# Editing a nanobody against a Paenibacillus NUDIX hydrolase

The starting design was a 118-residue nanobody, modelled with its framework face and CDR loops laid against a NUDIX hydrolase from Paenibacillus. Every structure and binding effect here came from computation alone, with nothing measured. Nanobody numbering is sequential along the chain.

Target sequence: MKHMLASGLVIRDGRFLMVKQNKHGRIFWNFPGGHIEQGEIPEEACIREIEEETGYRVSIEECVSASPGKHVFIARIISGNMKLEDKLLDIAWVSESEEEKWDNKTLEILEKYKAFMDNRNEQ

Starting binder: EVQLQESGGGLVQAGGSLRLSCAASGSTSNIVLMGWYRQAPGKQREVVAVIDSGGNTAYVDSVKGRFTISRDNAKNTVYLQMNSLKPEDTAVYYCNVAYELGGLKREWGKGTLVTVSS

Co-folded model of the target and the binder:
């Protein structure tokens, strides 16, 4: 069955909060997030997953992408301390220049974020 | 801005069917995603089904095989065909759209009540 996903962009000093995952032997960095559970809307899933994976409680500021398979939000830290969920391999504030931590999927999301920010500035 | 109007709710016996409609008006030229959500008494609102402009869909597992989301792009209208209804499907059903207007905006309808009696 296909699952609906929600993830969040948490940005500080030009760096993105990211987590390192192992999915069936494939190791990669990703934005914190996961499946939307029954009883949730995408915003709630994003908030829950970020807190579970990173220890940070966040509020949703904007939606930057929405499709049947995935919603991506900009989220802002309200409280909490960085604490990596046991099933994850690593957590970091990642810059664009750390090329080894980005893949095609996260770069697509980065492009949407940049387009979103450019559009706000032009208006 | 987009405004949403739901219709088609009502009372139906378990095993029955209903079809919900949601018409979008206003700034409708850049709708990227339409969907149905529901809120049962005492529960939080949850996603039911979504559809994009190309017809790609996603459903929550509890409705797969029973509910079908569709859209008429010319009318900016999304539908939810609900078959084999169960008492646990009782909820207020809300329409939601995501659309481009100086960024991505999400807008909610006012909701339509569906009651499924046993």
């Amino acid at each position: 069955m296909k699952h609906m996903l929600a993830s969040g962009l948490v940005i500080r000093d030009g760096r993105f909060l990211m987590v390192k995952q192992n999915k069936h032997g494939r190791i990669f960095w990703n934005f914190p997030g996961g499946h939307i559970e029954q009883g949730e809307i995408p915003e709630e899933a994003c908030i829950r997953e970020i807190e579970e994976e990173t220890g940070y409680r966040v509020s949703i500021e904007e939606c930057v992408s929405a499709s049947p398979g995935k919603h991506v939000f900009i989220a802002r830290i309200i409280s909490g301390n960085m604490k990596l969920e046991d099933k994850l391999l690593d957590i970091a504030w990642v810059s664009e220049s750390e090329e080894e931590k980005w893949d095609n999927k996260t770069l697509e999301i980065l492009e949407k974020y940049k387009a979103f920010m450019d559009n706000r500035n032009e208006q | 801005e987009v405004q949403l109007q739901e219709s088609g709710g009502g009372l139906v016996q378990a095993g029955g069917s209903l079809r919900l409609s949601c018409a979008a008006s206003g700034s409708t030229s850049n709708i990227v995603l339409m969907g149905w959500y529901r809120q049962a008494p005492g529960k939080q609102r949850e996603v039911v089904a979504v559809i994009d402009s190309g017809g790609n869909t996603a459903y929550v597992d509890s409705v797969k095989g029973r509910f079908t989301i569709s859209r008429d792009n010319a009318k900016n209208t999304v539908y939810l065909q609900m078959n084999s209804l169960k008492p646990e499907d009782t909820a207020v059903y809300y329409c939601n759209v995501a659309y481009e207007l100086g960024g991505l905006k999400r807008e909610w309808g006012k909701g339509t009540l569906v009651t499924v009696s046993s």

The binder's framework residues Tyr37, Arg45 and Trp108 gathered around target Ile41, while its Glu46 and Val47 hydrogen-bonded to the backbone of target Gly39 and Glu40. Leu33 in CDR1 covered target Ala66, Ser67 and Pro68, and CDR2 residues Val50, Asp52 and Ala58 met the same proline. In CDR3, Leu104 lay along the target strand from Cys63 to Ser65, and Arg106 formed a salt bridge with target Glu43. Each step applied its edits to the binder that was the current lead.

## Step 1: L33Q+A98V

The binder bearing L33Q+A98V was predicted to stick to the target far worse than the starting design. Binder Leu33 had covered the end of the target's Ala66–Ser67 strand and Pro68, while Ala98 in CDR3 only grazed Ala66. A polar glutamine may suit that patch poorly, but the variant had no reliable pose to inspect, and valine could share the blame.

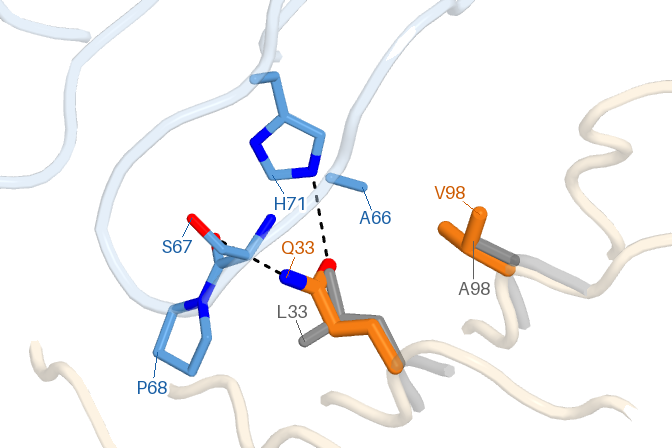
L33Q and A98V near target Ala66, Ser67, Pro68 and His71, with old side chains gray, new ones orange and target residues blue. Throughout, dashed lines are the polar contacts of just the one model drawn; only those that persist from model to model count as bonds in the text.

## Step 2: A98H+R106G

A98H+R106G plainly strengthened predicted binding, and the variant became the current lead. Where alanine had hardly reached the target, His98 packed against its Cys63, Ala66 and His71. Gly106 gave up the arginine's salt bridge to target Glu43 and hydrogen bond to His71.

CDR3 also resettled: Gly102 made a backbone hydrogen bond with target Cys63, Leu101 reached target Phe116, and Leu104 loosened from the strand. The histidine ring plausibly filled spare room, though either edit could have driven the gain.

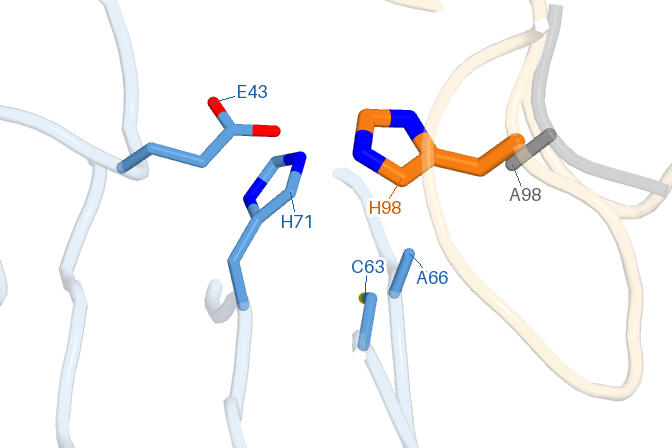
A98H beside target Glu43, Cys63, Ala66 and His71.

## Step 3: A58G+G103N

Following A58G+G103N, the modelled complex was less stable than the current lead's. The methyl group of binder Ala58 had rested on target Met4 and Pro68, which glycine only brushed. Asn103 in CDR3 found just a faint contact with target Glu62, so the likely explanation was nonpolar packing lost without compensation.

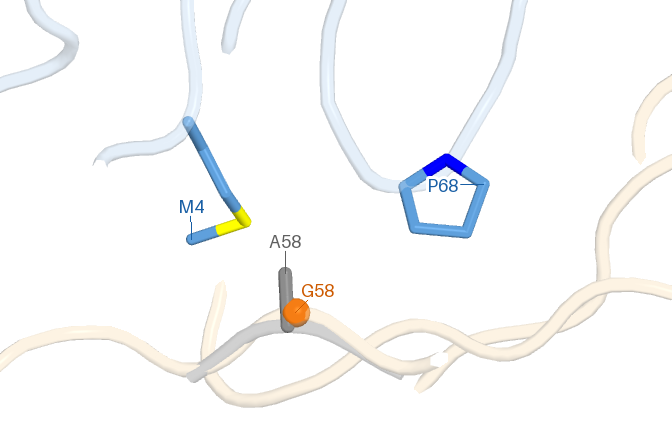
A58G beside target Met4 and Pro68.

## Step 4: M34T+G106L

The binder bearing M34T+G106L outperformed the current lead in predicted binding and replaced it. Position 34 in CDR1 had no lasting target contact as either residue, and Leu106 only skimmed target Glu43.

Elsewhere, binder Tyr37 took over target Pro42 from Val47, Leu104 returned to target Cys63, and the Gly102 backbone bonded to target Gln123. Binder His98 and Leu101 lost target His71 and Phe116, respectively. The edited side chains' own contacts did not explain the gain, which may have been indirect.

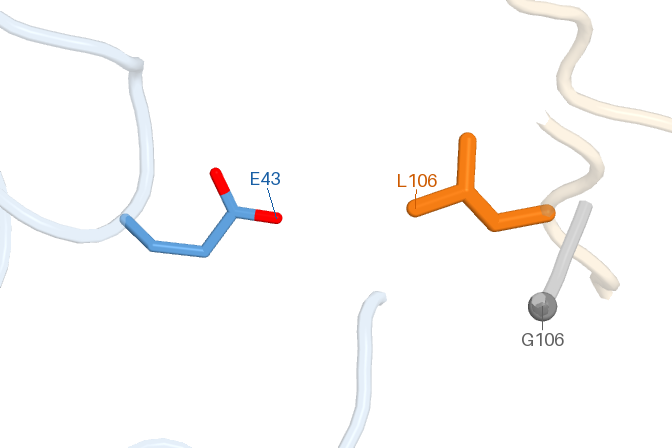
G106L near target Glu43, with the old binder superimposed on the new pose.

## Step 5: L33P+G102R

With L33P+G102R, the binder was expected to hold the target far more weakly than the current lead did. No trustworthy pose emerged. Proline could have distorted CDR1 and shortened its reach over target Ala66 to Pro68. Arginine, meanwhile, put a long charged chain where a flexible glycine had offered its backbone to target Gln123.

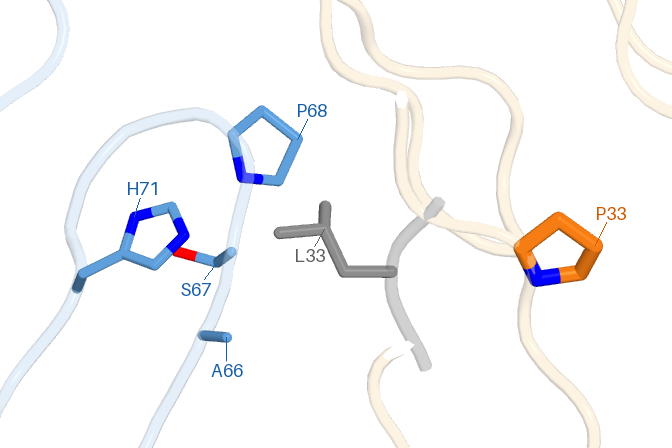
L33P near target Ala66, Ser67, Pro68 and His71, with the variant superimposed on the earlier pose.

## Step 6: T57S+G103S

T57S+G103S left predicted binding about as it was, so the current lead stayed. Binder position 57 in CDR2 grazed target Pro68 both before and after. Gly103 had been loosely near target Asn119 and Gln123, whereas serine packed on Phe116 in the target's C-terminal helix. Binder Gly102 lost its bond to Gln123, perhaps offsetting that gain.

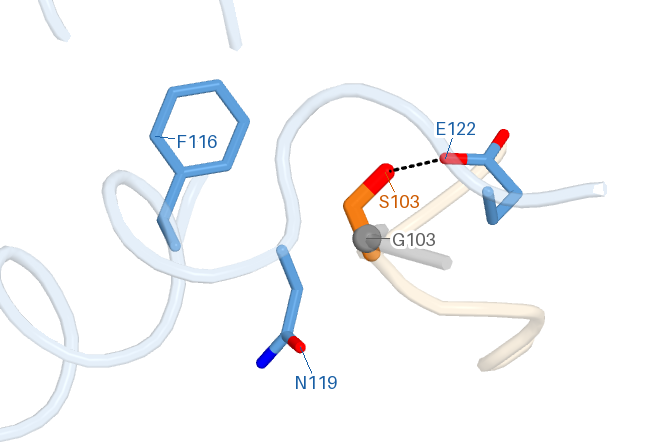
G103S beside target Phe116, Asn119 and Glu122.

## Step 7: H98A+L101A

After H98A+L101A, the complex was computed to be less stable than the current lead's. Removing the binder's histidine ring reduced its packing on target Cys63 and Ala66 to a light touch on Ala66. Ala101 lost the leucine's marginal contact with target Gln123, and the neighbouring Gly102 hydrogen bond went too. The histidine looked the larger loss, although the edits were not separated.

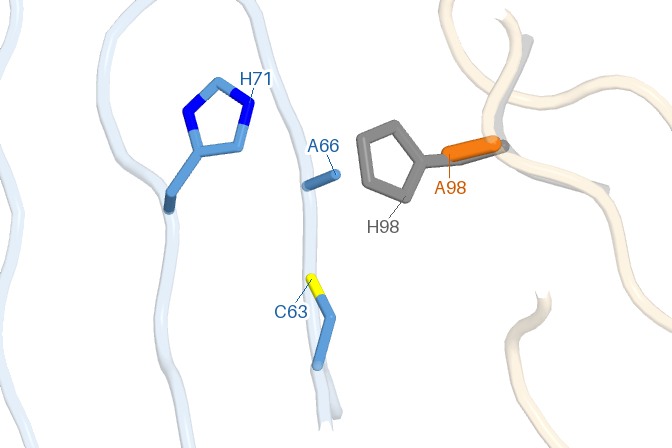
H98A beside target Cys63, Ala66 and His71.

## Step 8: Y59V+G103N

The binder bearing Y59V+G103N beat the current lead in the prediction and was carried forward. Asn103 packed against target Phe116 and Asn119, hydrogen-bonding to the backbone of the former and also to the latter. An amide can both donate and accept hydrogen bonds, which suits this helix end. The Gly102 backbone switched from target Gln123 to Asn119.

Binder position 59 in CDR2 remained barely in reach of target Met4, though binder Lys64 gained target Met1. Asparagine offered the clearer explanation, but it had made none of these contacts in step 3, so its value probably depended on the surrounding sequence.

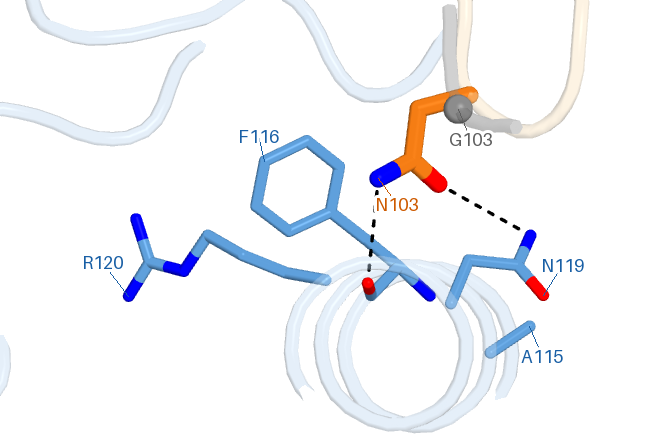
G103N beside target Ala115, Phe116, Asn119 and Arg120.

## Step 9: V50W+A58L

V50W+A58L was predicted to bind about as well as the current lead and was not kept. Binder Val50 had touched target Pro68, while tryptophan spread across Met4, Pro42, Pro68, Gly69 and His71. Leu58 kept the alanine's partners, target Met4 and Pro68. However, binder Tyr37 lost target Pro42 and binder Lys64 lost target Met1, so the added bulk seemed to redistribute packing without improving it.

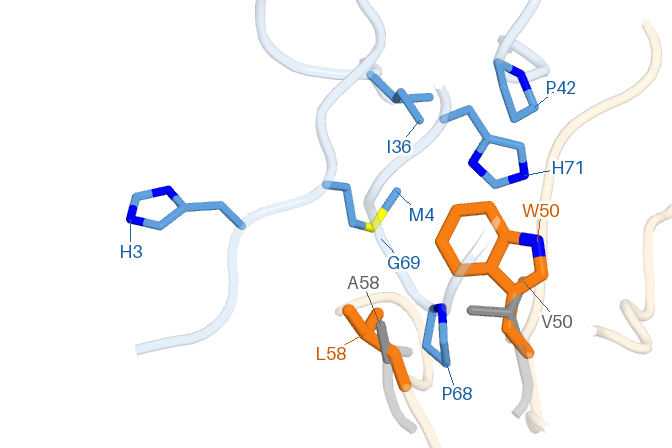
V50W and A58L among target His3, Met4, Ile36, Pro42, Pro68, Gly69 and His71.

## Step 10: T57I+G102A

With T57I+G102A, the modelled complex was about equally stable, and the current lead stood. Binder Ile57 stayed peripheral, brushing target Lys2 as well as Pro68. Ala102 preserved the backbone hydrogen bond to target Asn119, suggesting room for a methyl group there. Binder Lys64 again left target Met1, at no evident cost.

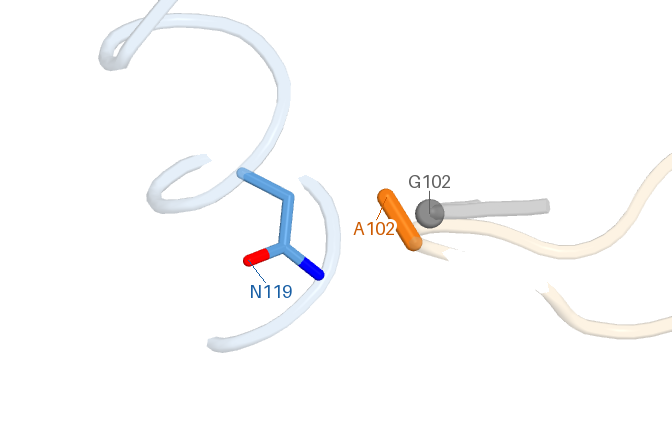
G102A beside target Asn119.

## Step 11: L33Q+L104T

The binder bearing L33Q+L104T fell far below the current lead in predicted binding. Both leucines had lain on one target strand, Leu104 over Cys63 and Ser65, and Leu33 from Ala66 onward. Polar replacements presumably weakened that nonpolar cover, but the model gave no dependable pose to confirm it.

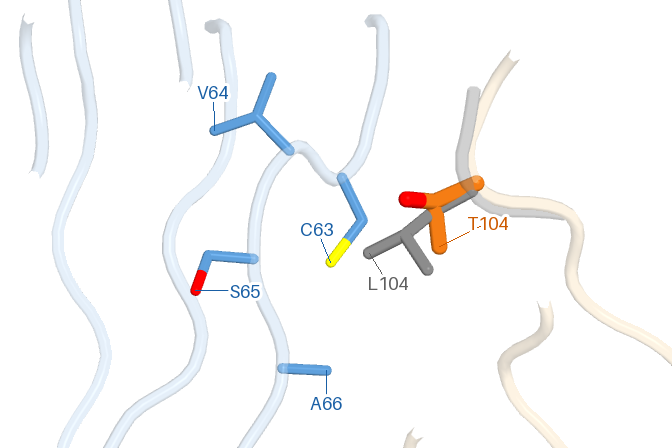
L104T near target Cys63, Val64, Ser65 and Ala66, with the variant superimposed on the earlier pose.

## Step 12: G102H+N103L

The G102H+N103L binder was expected to stick less well than the current lead. His102 lost the backbone bond to target Asn119 and merely grazed Phe116. Leu103, whose side chain cannot hydrogen-bond, left the helix and settled against target Glu62. Binder Leu101 picked up target Asn119 and Leu33 gained target His71, but this apparently did not repay the lost polar contacts, or Tyr37 and Leu104 slipping off target Pro42 and Ser65.

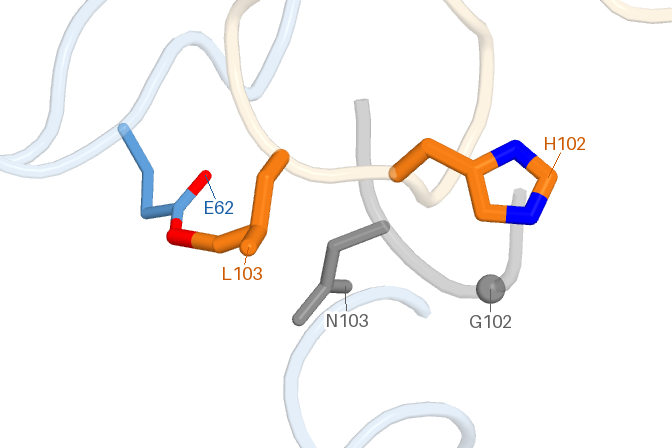
N103L and G102H with target Glu62, the old binder superimposed on the new pose.

## Step 13: V59G+L104E

V59G+L104E greatly weakened computed binding relative to the current lead. Gly59, like valine, scarcely met target Met4, but Glu104 abandoned target Cys63 and Ser65 and found no stable partner. A carboxylate is costly to bury and may have been repelled by the target's nearby glutamates. The whole pose shifted, separating binder Tyr37 from target Pro42 and Val60 from target Met4, and breaking Asn103's bond to the target Phe116 backbone.

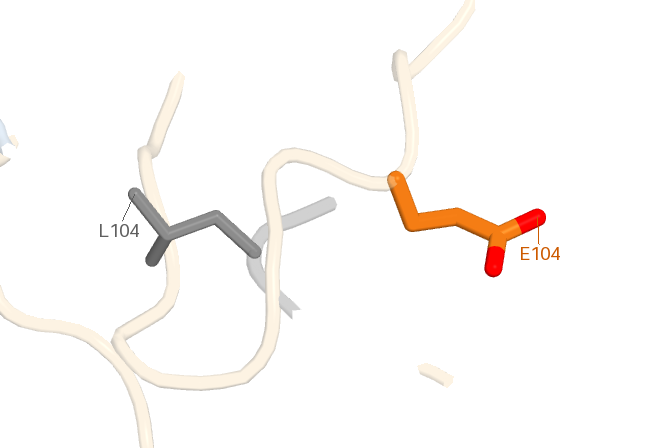
L104E, with the old binder superimposed on the new pose and no target residue close enough to draw.

## Step 14: V59Y+H98A

Following V59Y+H98A, the predicted complex was less stable than the current lead's. The restored Tyr59 made only the usual faint contact with target Met4, while neighbouring Val60 moved from Met4 to target Gln38. Ala98 again lost target Cys63 and kept little of Ala66. The echo of step 7 supported a role for the histidine, though reverting position 59 may also have cost something.

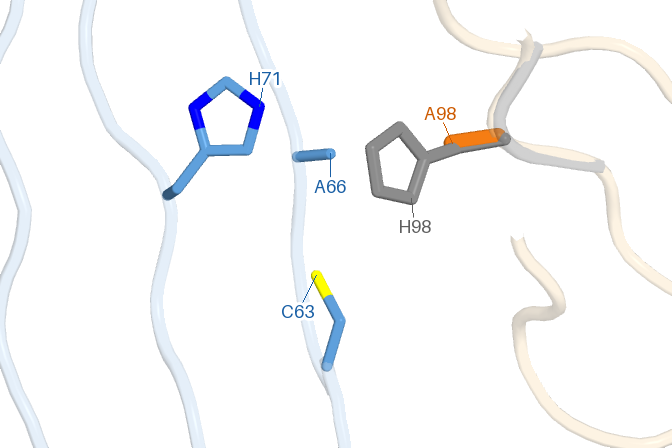
H98A near target Cys63, Ala66 and His71.

## Step 15: L33W+A58S

The binder bearing L33W+A58S underperformed the current lead by a large predicted margin, and its pose could not be placed with confidence. Tryptophan is hydrophobic but may have been too large for the leucine's seat on target Ala66 to Pro68. Serine also brought a hydroxyl to the nonpolar site that Ala58 had occupied by target Met4 and Pro68.

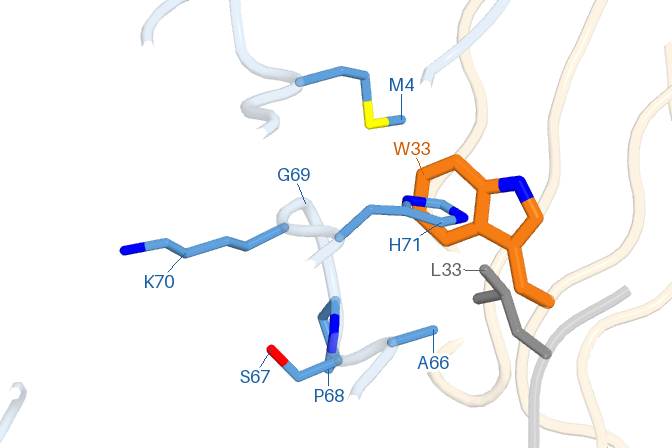
L33W near target Met4, Ala66, Ser67, Pro68, Gly69, Lys70 and His71.

## Step 16: L104Y+L106K

With L104Y+L106K, the binder was predicted to grip the target far worse than the current lead. Tyr104 kept target Cys63 but traded Ser65 for Glu62 and Glu43, hydrogen-bonding to the latter. Lys106 drifted from target Glu43 to a slight contact with Glu61. Although binder His98 regained target His71, Asn103 lost its hydrogen bonds to the target helix and Tyr37 lost target Pro42. The new contacts seemed to come at the expense of CDR3's previous seating.

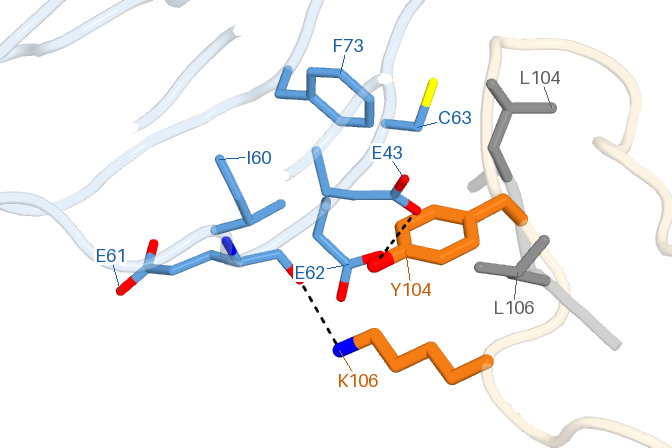
L104Y and L106K near target Glu43, Ile60, Glu61, Glu62, Cys63 and Phe73, with the old binder superimposed on the new pose.

## The resulting design

The best design overall came from step 8 and differed from the start by M34T+Y59V+A98H+G103N+R106L. It was predicted to bind far better than the starting nanobody, with a confidently modelled interface.

Final binder: EVQLQESGGGLVQAGGSLRLSCAASGSTSNIVLTGWYRQAPGKQREVVAVIDSGGNTAVVDSVKGRFTISRDNAKNTVYLQMNSLKPEDTAVYYCNVHYELGNLKLEWGKGTLVTVSS

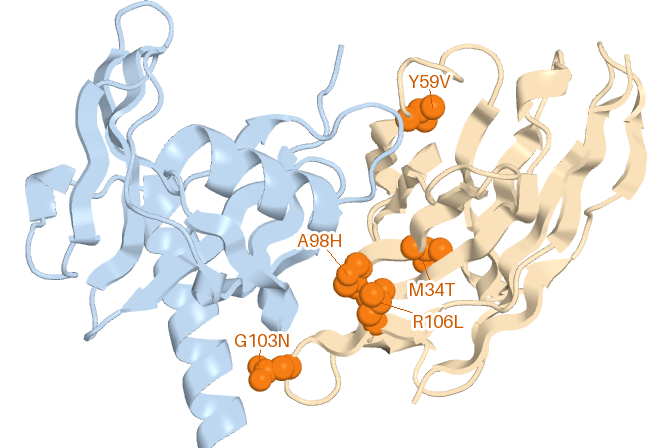
The whole final complex, with the target pale blue, the binder pale orange and side chains that differ from the start as orange spheres.

## What this target wants

Because edits always came in pairs, preferences at single positions were inferences. The predictions favored nonpolar cover of the target's Cys63–Pro68 stretch by binder Leu33 and Leu104, with His98 packed on Cys63 and Ala66. Every variant that replaced either leucine, whether with something polar, charged, cyclic or larger, fared far worse, and both returns to Ala98 fared worse.

At target Phe116 and Asn119, the predictions favored a hydrogen-bonding asparagine at binder position 103, preceded by glycine or alanine rather than a bulky residue. Near target Met4 and Pro68, they favored a nonpolar side chain at binder position 58, although enlarging it together with position 50 brought no gain. Binder position 57 was tolerant, and the starting salt bridge from Arg106 was dispensable.

The unedited framework carried the rest, with binder Tyr37 and Arg45 on target Ile41, and Glu46 and Val47 bonded to the target's Gly39–Glu40 backbone. Overall, the predictions favored preserving that seating and avoiding side chains that gain local contacts while pulling CDR3 off the strand or helix.